Interviewer: How does an antibody complement a surface where a run of arginines lies beside glutamates and a tryptophan? That is the problem at this site on a bacterial MOSC domain-containing protein.

The target sequence is: MSTAILNKIYIYPEKDAPCKELEVCEALAESGLTGDRRRSRRRSVTLLSSEVWADTIAGLGIDLSPVTRRANLLVSGVDLQAAVGRRLQVGEVVLKVWGETEPCQKMDDKFQGLQQALAPEMRGGVCAEVEQQGRFRVGDEILLVEPA

The starting antibody Fv is: VH: EVKLHQSGAELVNPGASVKISCKAPGYTFISNYTEWVKQRPGHGLEWIGEINPKYGKTNYNEKFKDKATFTADTSSNTAYMQLSSLTSDDSAVYYCAKEDVHYWGQGTTVTVSS VL: DIELTQSPSSMYASLGERVTITCKASQDIDGLFNWFQQKPGKSPKTLIYHTNNLADGVPSRFSGSGSGQDYSLIISSLEFEDMGIYYCLQDYNNRLTFGGGTKLELK

Here is the predicted structure of the unmutated complex.
Amino acid sequence: MSTAILNKIYIYPEKDAPCKELEVCEALAESGLTGDRRRSRRRSVTLLSSEVWADTIAGLGIDLSPVTRRANLLVSGVDLQAAVGRRLQVGEVVLKVWGETEPCQKMDDKFQGLQQALAPEMRGGVCAEVEQQGRFRVGDEILLVEPA
Amino acid sequence: EVKLHQSGAELVNPGASVKISCKAPGYTFISNYTEWVKQRPGHGLEWIGEINPKYGKTNYNEKFKDKATFTADTSSNTAYMQLSSLTSDDSAVYYCAKEDVHYWGQGTTVTVSS
Amino acid sequence: DIELTQSPSSMYASLGERVTITCKASQDIDGLFNWFQQKPGKSPKTLIYHTNNLADGVPSRFSGSGSGQDYSLIISSLEFEDMGIYYCLQDYNNRLTFGGGTKLELK
Repeated sequence: MSTAILNKIYIYPEKDAPCKELEVCEALAESGLTGDRRRSRRRSVTLLSSEVWADTIAGLGIDLSPVTRRANLLVSGVDLQAAVGRRLQVGEVVLKVWGETEPCQKMDDKFQGLQQALAPEMRGGVCAEVEQQGRFRVGDEILLVEPA
Repeated sequence: EVKLHQSGAELVNPGASVKISCKAPGYTFISNYTEWVKQRPGHGLEWIGEINPKYGKTNYNEKFKDKATFTADTSSNTAYMQLSSLTSDDSAVYYCAKEDVHYWGQGTTVTVSS
Repeated sequence: DIELTQSPSSMYASLGERVTITCKASQDIDGLFNWFQQKPGKSPKTLIYHTNNLADGVPSRFSGSGSGQDYSLIISSLEFEDMGIYYCLQDYNNRLTFGGGTKLELK
């Protein structure tokens, strides 16, 4: 059994603001992560795989922090592409995964070729909606859950 | 296949109120918002608002905030929209929808006599 | 409010014809865009969600495309059962808005 873990929590209080790293966070069903900028409900929480990011960056021969992607949750040990249409439980929170967070031209502004490198296999991460609100923290196990 | 079942047609007098119901399967009802939509010939489709049955959160289109009131009863897996102070402009077909408007109810026709 | 400008408002087409319906949003809506069909006297039926995802039970002749502000619904080969009114819909800012509709009739 591979252990799926929440490694980092990032919020972005305003568009283009520097990230703020949290140890504990609250997620709300209407608005997403407390302290994060306003987002649409279905894209209120974004997740990025640390392993997939590392492989992508290594393939480009560079060293870029995953903060460059500006996702909310950095996770390991979970297949985010397989989670699309399903639910992830983190602490008290349940996230419904809606689809890919498609990389845009801003990634190429960071490094030419990054957008294309993130395109296959949803390497740029996934977006989700908060279906069950509550608190969660760095180090929480991530569980792929089914509706009953 | 998810089926949303709405209450039947209503013929009502001006000034009255009507309450429209929308019943969904339990797991679908609790886990997502119920959307309410108005359709009149010549006026297209208008979003009235939504309710999250699990947390009781409501969002109203400002145009309808004094007209519509949403409630939900989780024990019966039913969402409700009450329309008050009815006028002829309220004569329309009203729909509920769920799963980000993926599933639609069959519609409820409200006719306000003039 | 995000305004959706849908084109055309009505059209006639022949069986087997390729049909394209377009919808333009007043701002970038990041692909949170749906298409649905409504036949006379019936409730709406979702065809496409999130720009290009085909809803369950919808024939493969339907497809969607677009990004940013510009979105299209395509029927690759029109069939008799495809008559009706087609609407676009966005849910970008948790406030739904609809296009004005496209009435599709057979010649």

Designer: It begins with acids around the arginines. Numbering each chain sequentially, heavy-chain Glu35, Glu50 and Asp100 form salt bridges with target Arg41, while light-chain Asp91 and Asp30 pair with target Arg42 and Arg43, respectively. All structures and binding effects here are computed, not measured, and may be mistaken.

Interviewer: What happens in the opening round, with heavy-chain Tyr55Leu/Asp100Tyr?

Designer: The pair is predicted to be deleterious. In the baseline, the best design so far, heavy-chain Tyr55 rests against target Ala29 and Gln133, hydrogen-bonding to the latter's backbone, and heavy-chain Asp100 bridges to target Arg41 and Arg42. The edits remove a hydroxyl and a charge, but the variant cannot be placed reliably, so the cause is uncertain.

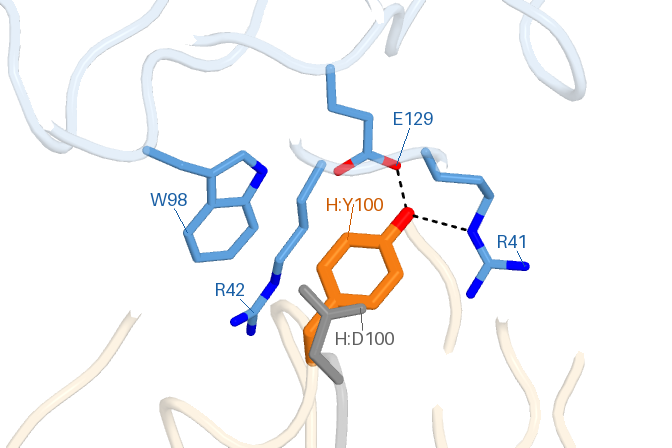
Heavy-chain Asp100Tyr, with the old side chain gray, the new one orange, and target Arg41, Arg42, Trp98 and Glu129 blue. Throughout, dashed lines are the polar contacts of just the one model drawn; some don't hold up in repeat predictions, and the text doesn't count them.

Interviewer: And heavy-chain Tyr33Glu/Asn59Phe?

Designer: This is also predicted to be deleterious. Heavy-chain Tyr33, in CDR-H1, lies against target Arg41, while heavy-chain Asn59 only grazes target Glu30. Another acid might be unwelcome near the target's glutamates, though there is no dependable pose to support that.

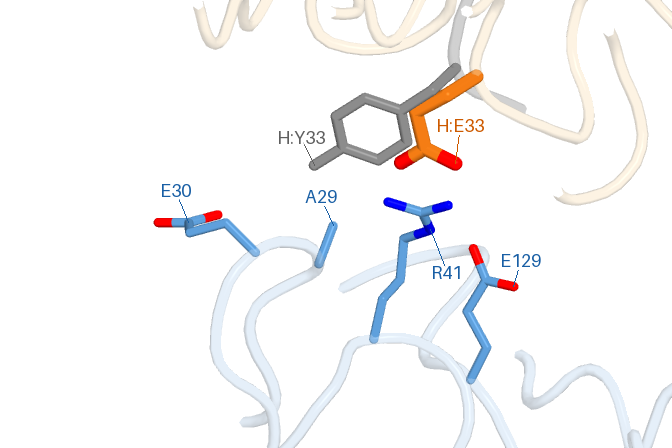
Heavy-chain Tyr33Glu with target Ala29, Glu30, Arg41 and Glu129.

Interviewer: What about heavy-chain Lys57Ile, in CDR-H2?

Designer: It is predicted to be beneficial and enters the baseline. Lysine scarcely reaches target Glu30, whereas isoleucine packs against it, perhaps because a compact, branched side chain offers a firmer surface. Hydrogen bonds also appear between heavy-chain Asn59 and target Glu30, and between the light-chain Asp91 backbone and target Arg42.

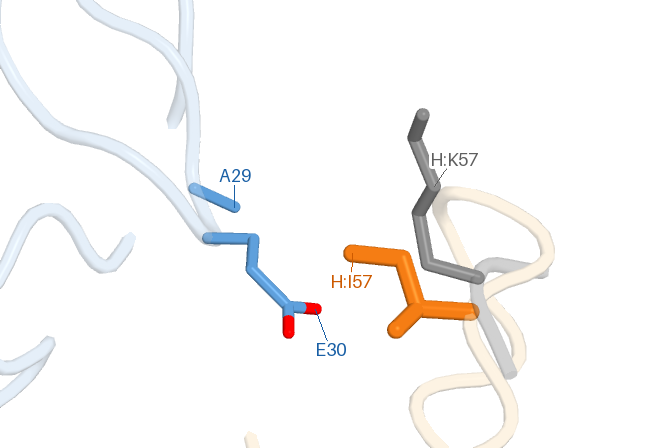
Heavy-chain Lys57Ile with target Ala29 and Glu30.

Interviewer: How does heavy-chain Glu99Asp fare with light-chain Asn52Lys?

Designer: Together they are predicted to be beneficial, and both carry forward. The shorter acid in CDR-H3 keeps the salt bridges to target Arg87 and Lys96, although it sits near the like charge of target Glu131. Light-chain position 52 has no consistent contact before or after. These contacts do not explain the gain.

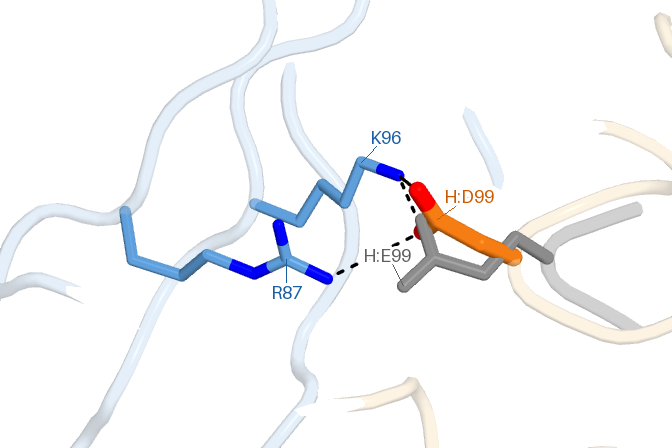
Heavy-chain Glu99Asp with target Arg87 and Lys96.

Interviewer: What comes of heavy-chain Phe29Tyr/Asp99Tyr?

Designer: The predicted effect is deleterious. Heavy-chain Tyr29 keeps phenylalanine's contact with target Pro147 and adds target Glu131, but heavy-chain Tyr99 trades the salt bridges for glancing contacts. The lost charge pairing plausibly outweighs the extra packing, though the edits are not separated.

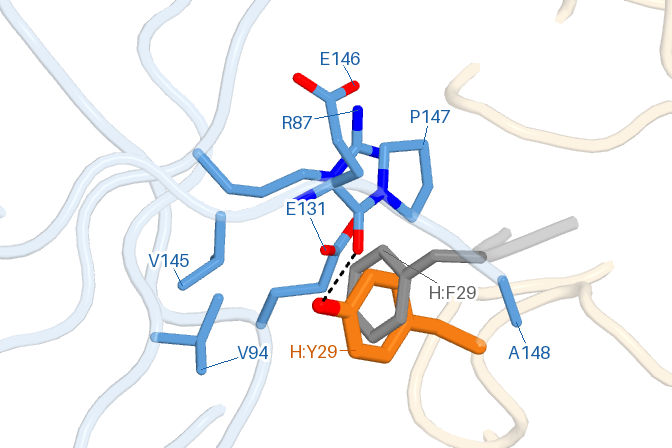
Heavy-chain Phe29Tyr, the old binder overlaid on the new pose, with target residues including Arg87, Glu131 and Pro147.

Interviewer: And heavy-chain Asn32Tyr with light-chain Asp91Glu?

Designer: That round is predicted to be strongly deleterious. In the baseline, heavy-chain Asn32 hydrogen-bonds to the backbone of target Glu131, and light-chain Asp91, in CDR-L3, holds target Arg42 through charge, packing and a backbone hydrogen bond. Larger side chains may fit poorly, but no reliable pose emerges.

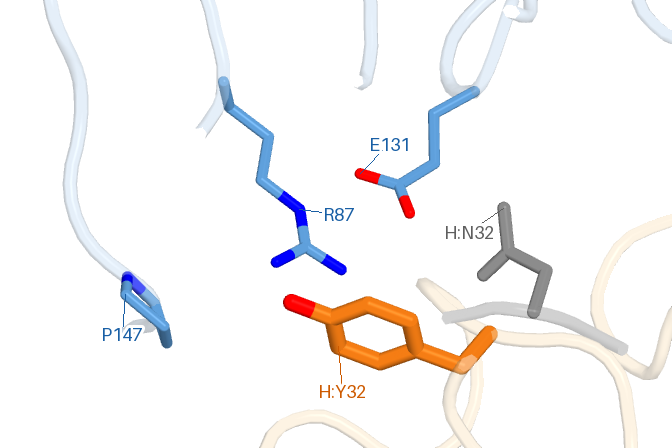
Heavy-chain Asn32Tyr, the variant overlaid on the earlier pose, with target Arg87, Glu131 and Pro147.

Interviewer: What does heavy-chain Ile30Leu/Tyr33Arg do?

Designer: It is predicted to be beneficial, giving a new baseline. Heavy-chain position 30 makes no lasting contact either way. Heavy-chain Arg33 still packs against target Arg41, now also lies against target Glu30, and forms salt bridges with target Glu30 and Glu129. Reaching those acids seems to outweigh its closeness to target Arg41 and Arg42, which share its charge.

The pose shifts too. Heavy-chain Asn52 gains a hydrogen bond to target Glu30 and heavy-chain Ile57 reaches target Ala29, while the salt bridge to target Lys96 and some packing on target Trp98 and Arg43 are lost.

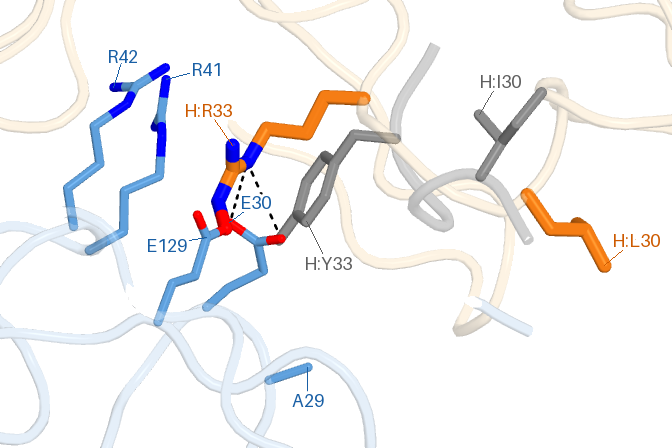
Heavy-chain Ile30Leu/Tyr33Arg with target Ala29, Glu30, Arg41, Arg42 and Glu129.

Interviewer: How about heavy-chain Arg33Tyr/His102Gln?

Designer: A strongly deleterious effect is predicted. Tyrosine contacts target Arg41 and hydrogen-bonds to target Glu30, but cannot replace arginine's salt bridges. The pose moves, and heavy-chain Asn52 lets go of target Glu30. Neither residue at heavy-chain position 102 steadily engages the target.

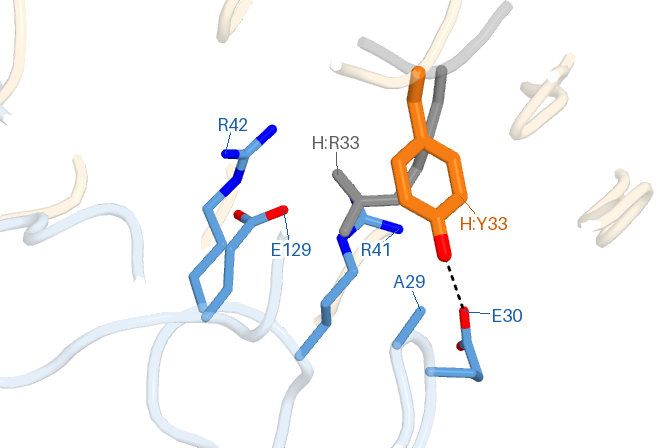
Heavy-chain Arg33Tyr with target Ala29, Glu30, Arg41, Arg42 and Glu129.

Interviewer: And heavy-chain Arg33Tyr/Ile57Lys?

Designer: This too is predicted to be strongly deleterious. Tyrosine retains only the packing on target Arg41, and lysine merely brushes target Glu30, where isoleucine covers both it and Ala29. Heavy-chain Asn52 also loses its hold, leaving that target loop with little support.

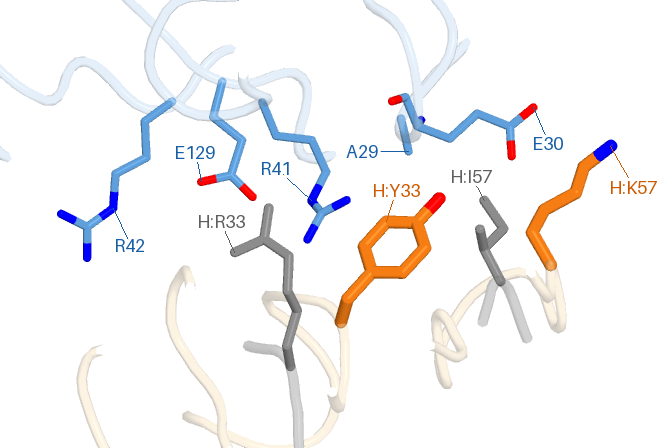
Heavy-chain Arg33Tyr/Ile57Lys with target Ala29, Glu30, Arg41, Arg42 and Glu129.

Interviewer: What follows from heavy-chain Tyr55Asn with light-chain His50Tyr?

Designer: The combination is predicted to be strongly deleterious. It removes the ring lying against target Ala29 and Gln133 and enlarges the CDR-L2 ring that meets target Trp98. Either could matter, and without a trustworthy pose the new contacts are unknown.

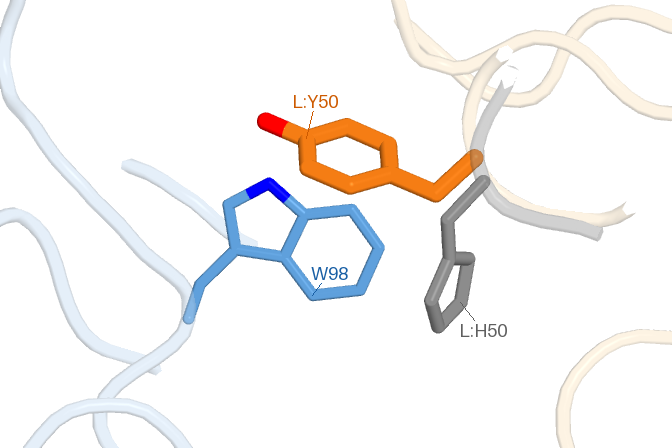
Light-chain His50Tyr, the variant overlaid on the earlier pose, with target Trp98.

Interviewer: What about heavy-chain Arg33Tyr alone?

Designer: By itself it is predicted to be strongly deleterious, which isolates arginine's value in this baseline. The salt bridges to target Glu30 and Glu129 disappear, as does the hydrogen bond from heavy-chain Asn52. Tyrosine hydrogen-bonds to target Glu30, and the shifted pose restores salt bridges to target Lys96 and Arg41, but apparently these cannot compensate.

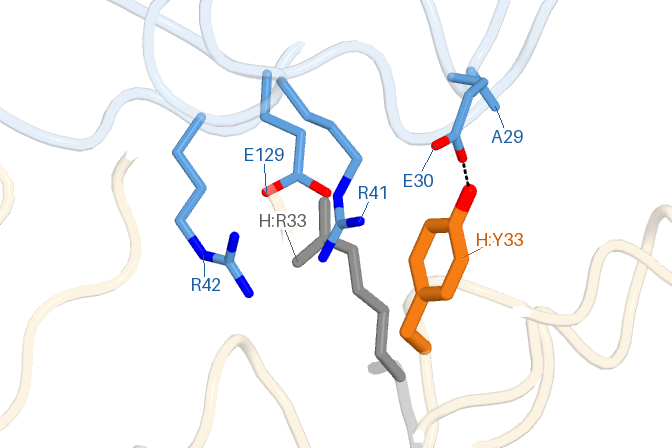
Heavy-chain Arg33Tyr beside target Ala29, Glu30, Arg41, Arg42 and Glu129.

Interviewer: And heavy-chain Arg33Val with light-chain Leu32Thr?

Designer: Again the prediction is strongly deleterious. Valine packs against target Arg41 but offers the glutamates nothing, while light-chain position 32 only skims the target before and after. This fits the idea that packing alone is insufficient at heavy-chain position 33.

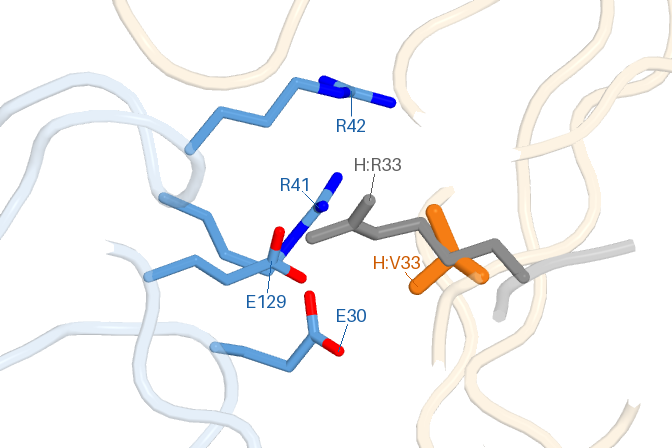
Heavy-chain Arg33Val with target Glu30, Arg41, Arg42 and Glu129.

Interviewer: How does heavy-chain Glu35Asp do with light-chain Asp91Glu?

Designer: The exchange is predicted to be deleterious. The shortened heavy-chain acid still pairs with target Arg41. The lengthened light-chain acid keeps its salt bridge to target Arg42, but loses its packing there and the bridge it makes to target Arg41 in the baseline. The pose shifts although charge is conserved, suggesting that reach matters too.

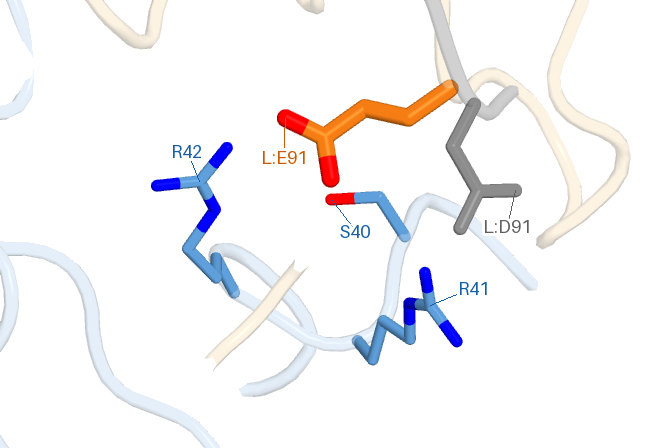
Light-chain Asp91Glu, the old binder overlaid on the new pose, with target Ser40, Arg41 and Arg42.

Interviewer: What about heavy-chain Ile57Asn/Asp100Glu?

Designer: These edits are predicted to be strongly deleterious. Asparagine stays against target Glu30 but loses target Ala29, and heavy-chain Asn52 stops packing on that glutamate. Heavy-chain Glu100 keeps the salt bridge to target Arg42 and adds packing there and on target Trp98. Lost nonpolar contact may contribute, but the contacts do not fully explain so large a drop.

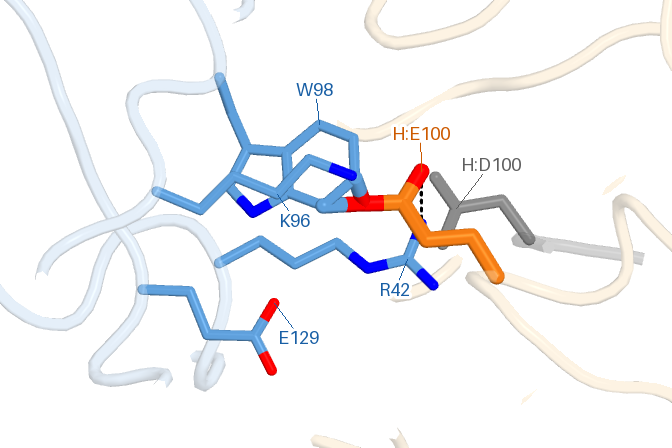
Heavy-chain Asp100Glu with target Arg42, Lys96, Trp98 and Glu129.

Interviewer: Which design is best overall?

Designer: The one carrying heavy-chain Ile30Leu/Tyr33Arg/Lys57Ile/Glu99Asp and light-chain Asn52Lys. Against the start, this set is predicted to be strongly beneficial, with moderate confidence in the modelled interface.

Its sequence is: VH: EVKLHQSGAELVNPGASVKISCKAPGYTFLSNRTEWVKQRPGHGLEWIGEINPKYGITNYNEKFKDKATFTADTSSNTAYMQLSSLTSDDSAVYYCAKDDVHYWGQGTTVTVSS VL: DIELTQSPSSMYASLGERVTITCKASQDIDGLFNWFQQKPGKSPKTLIYHTKNLADGVPSRFSGSGSGQDYSLIISSLEFEDMGIYYCLQDYNNRLTFGGGTKLELK

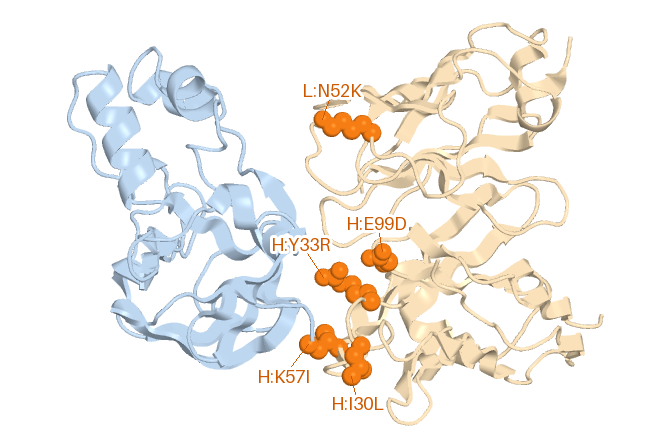
The whole final complex, with the target pale blue, the binder pale orange and side chains that differ from the start as orange spheres.

Interviewer: So what does this target want from a binder?

Designer: The predictions favor answering both of its charges. Acids meet the target's arginines: heavy-chain Glu35 and Glu50 at Arg41, heavy-chain Asp100 at Arg42, light-chain Asp91 at both, and light-chain Asp30 at Arg43. Heavy-chain Arg33 pairs with target Glu30 and Glu129, while nonpolar heavy-chain Ile57 covers target Ala29 and Glu30. Those two choices have the clearest support, from single edits.

Around them, the modelled interface uses rings, heavy-chain Tyr55 against target Gln133 and light-chain His50 against target Trp98, and hydrogen bonds, from heavy-chain Asn52 to target Glu30 and light-chain Asn94 to the target Arg41 backbone.

The predictions disfavor tyrosine in place of heavy-chain Arg33 and lysine in place of heavy-chain Ile57. More tentatively, since the evidence comes from paired edits, they argue against replacing the CDR-H3 acids with tyrosine, removing the heavy-chain Tyr55 ring, or lengthening light-chain Asp91.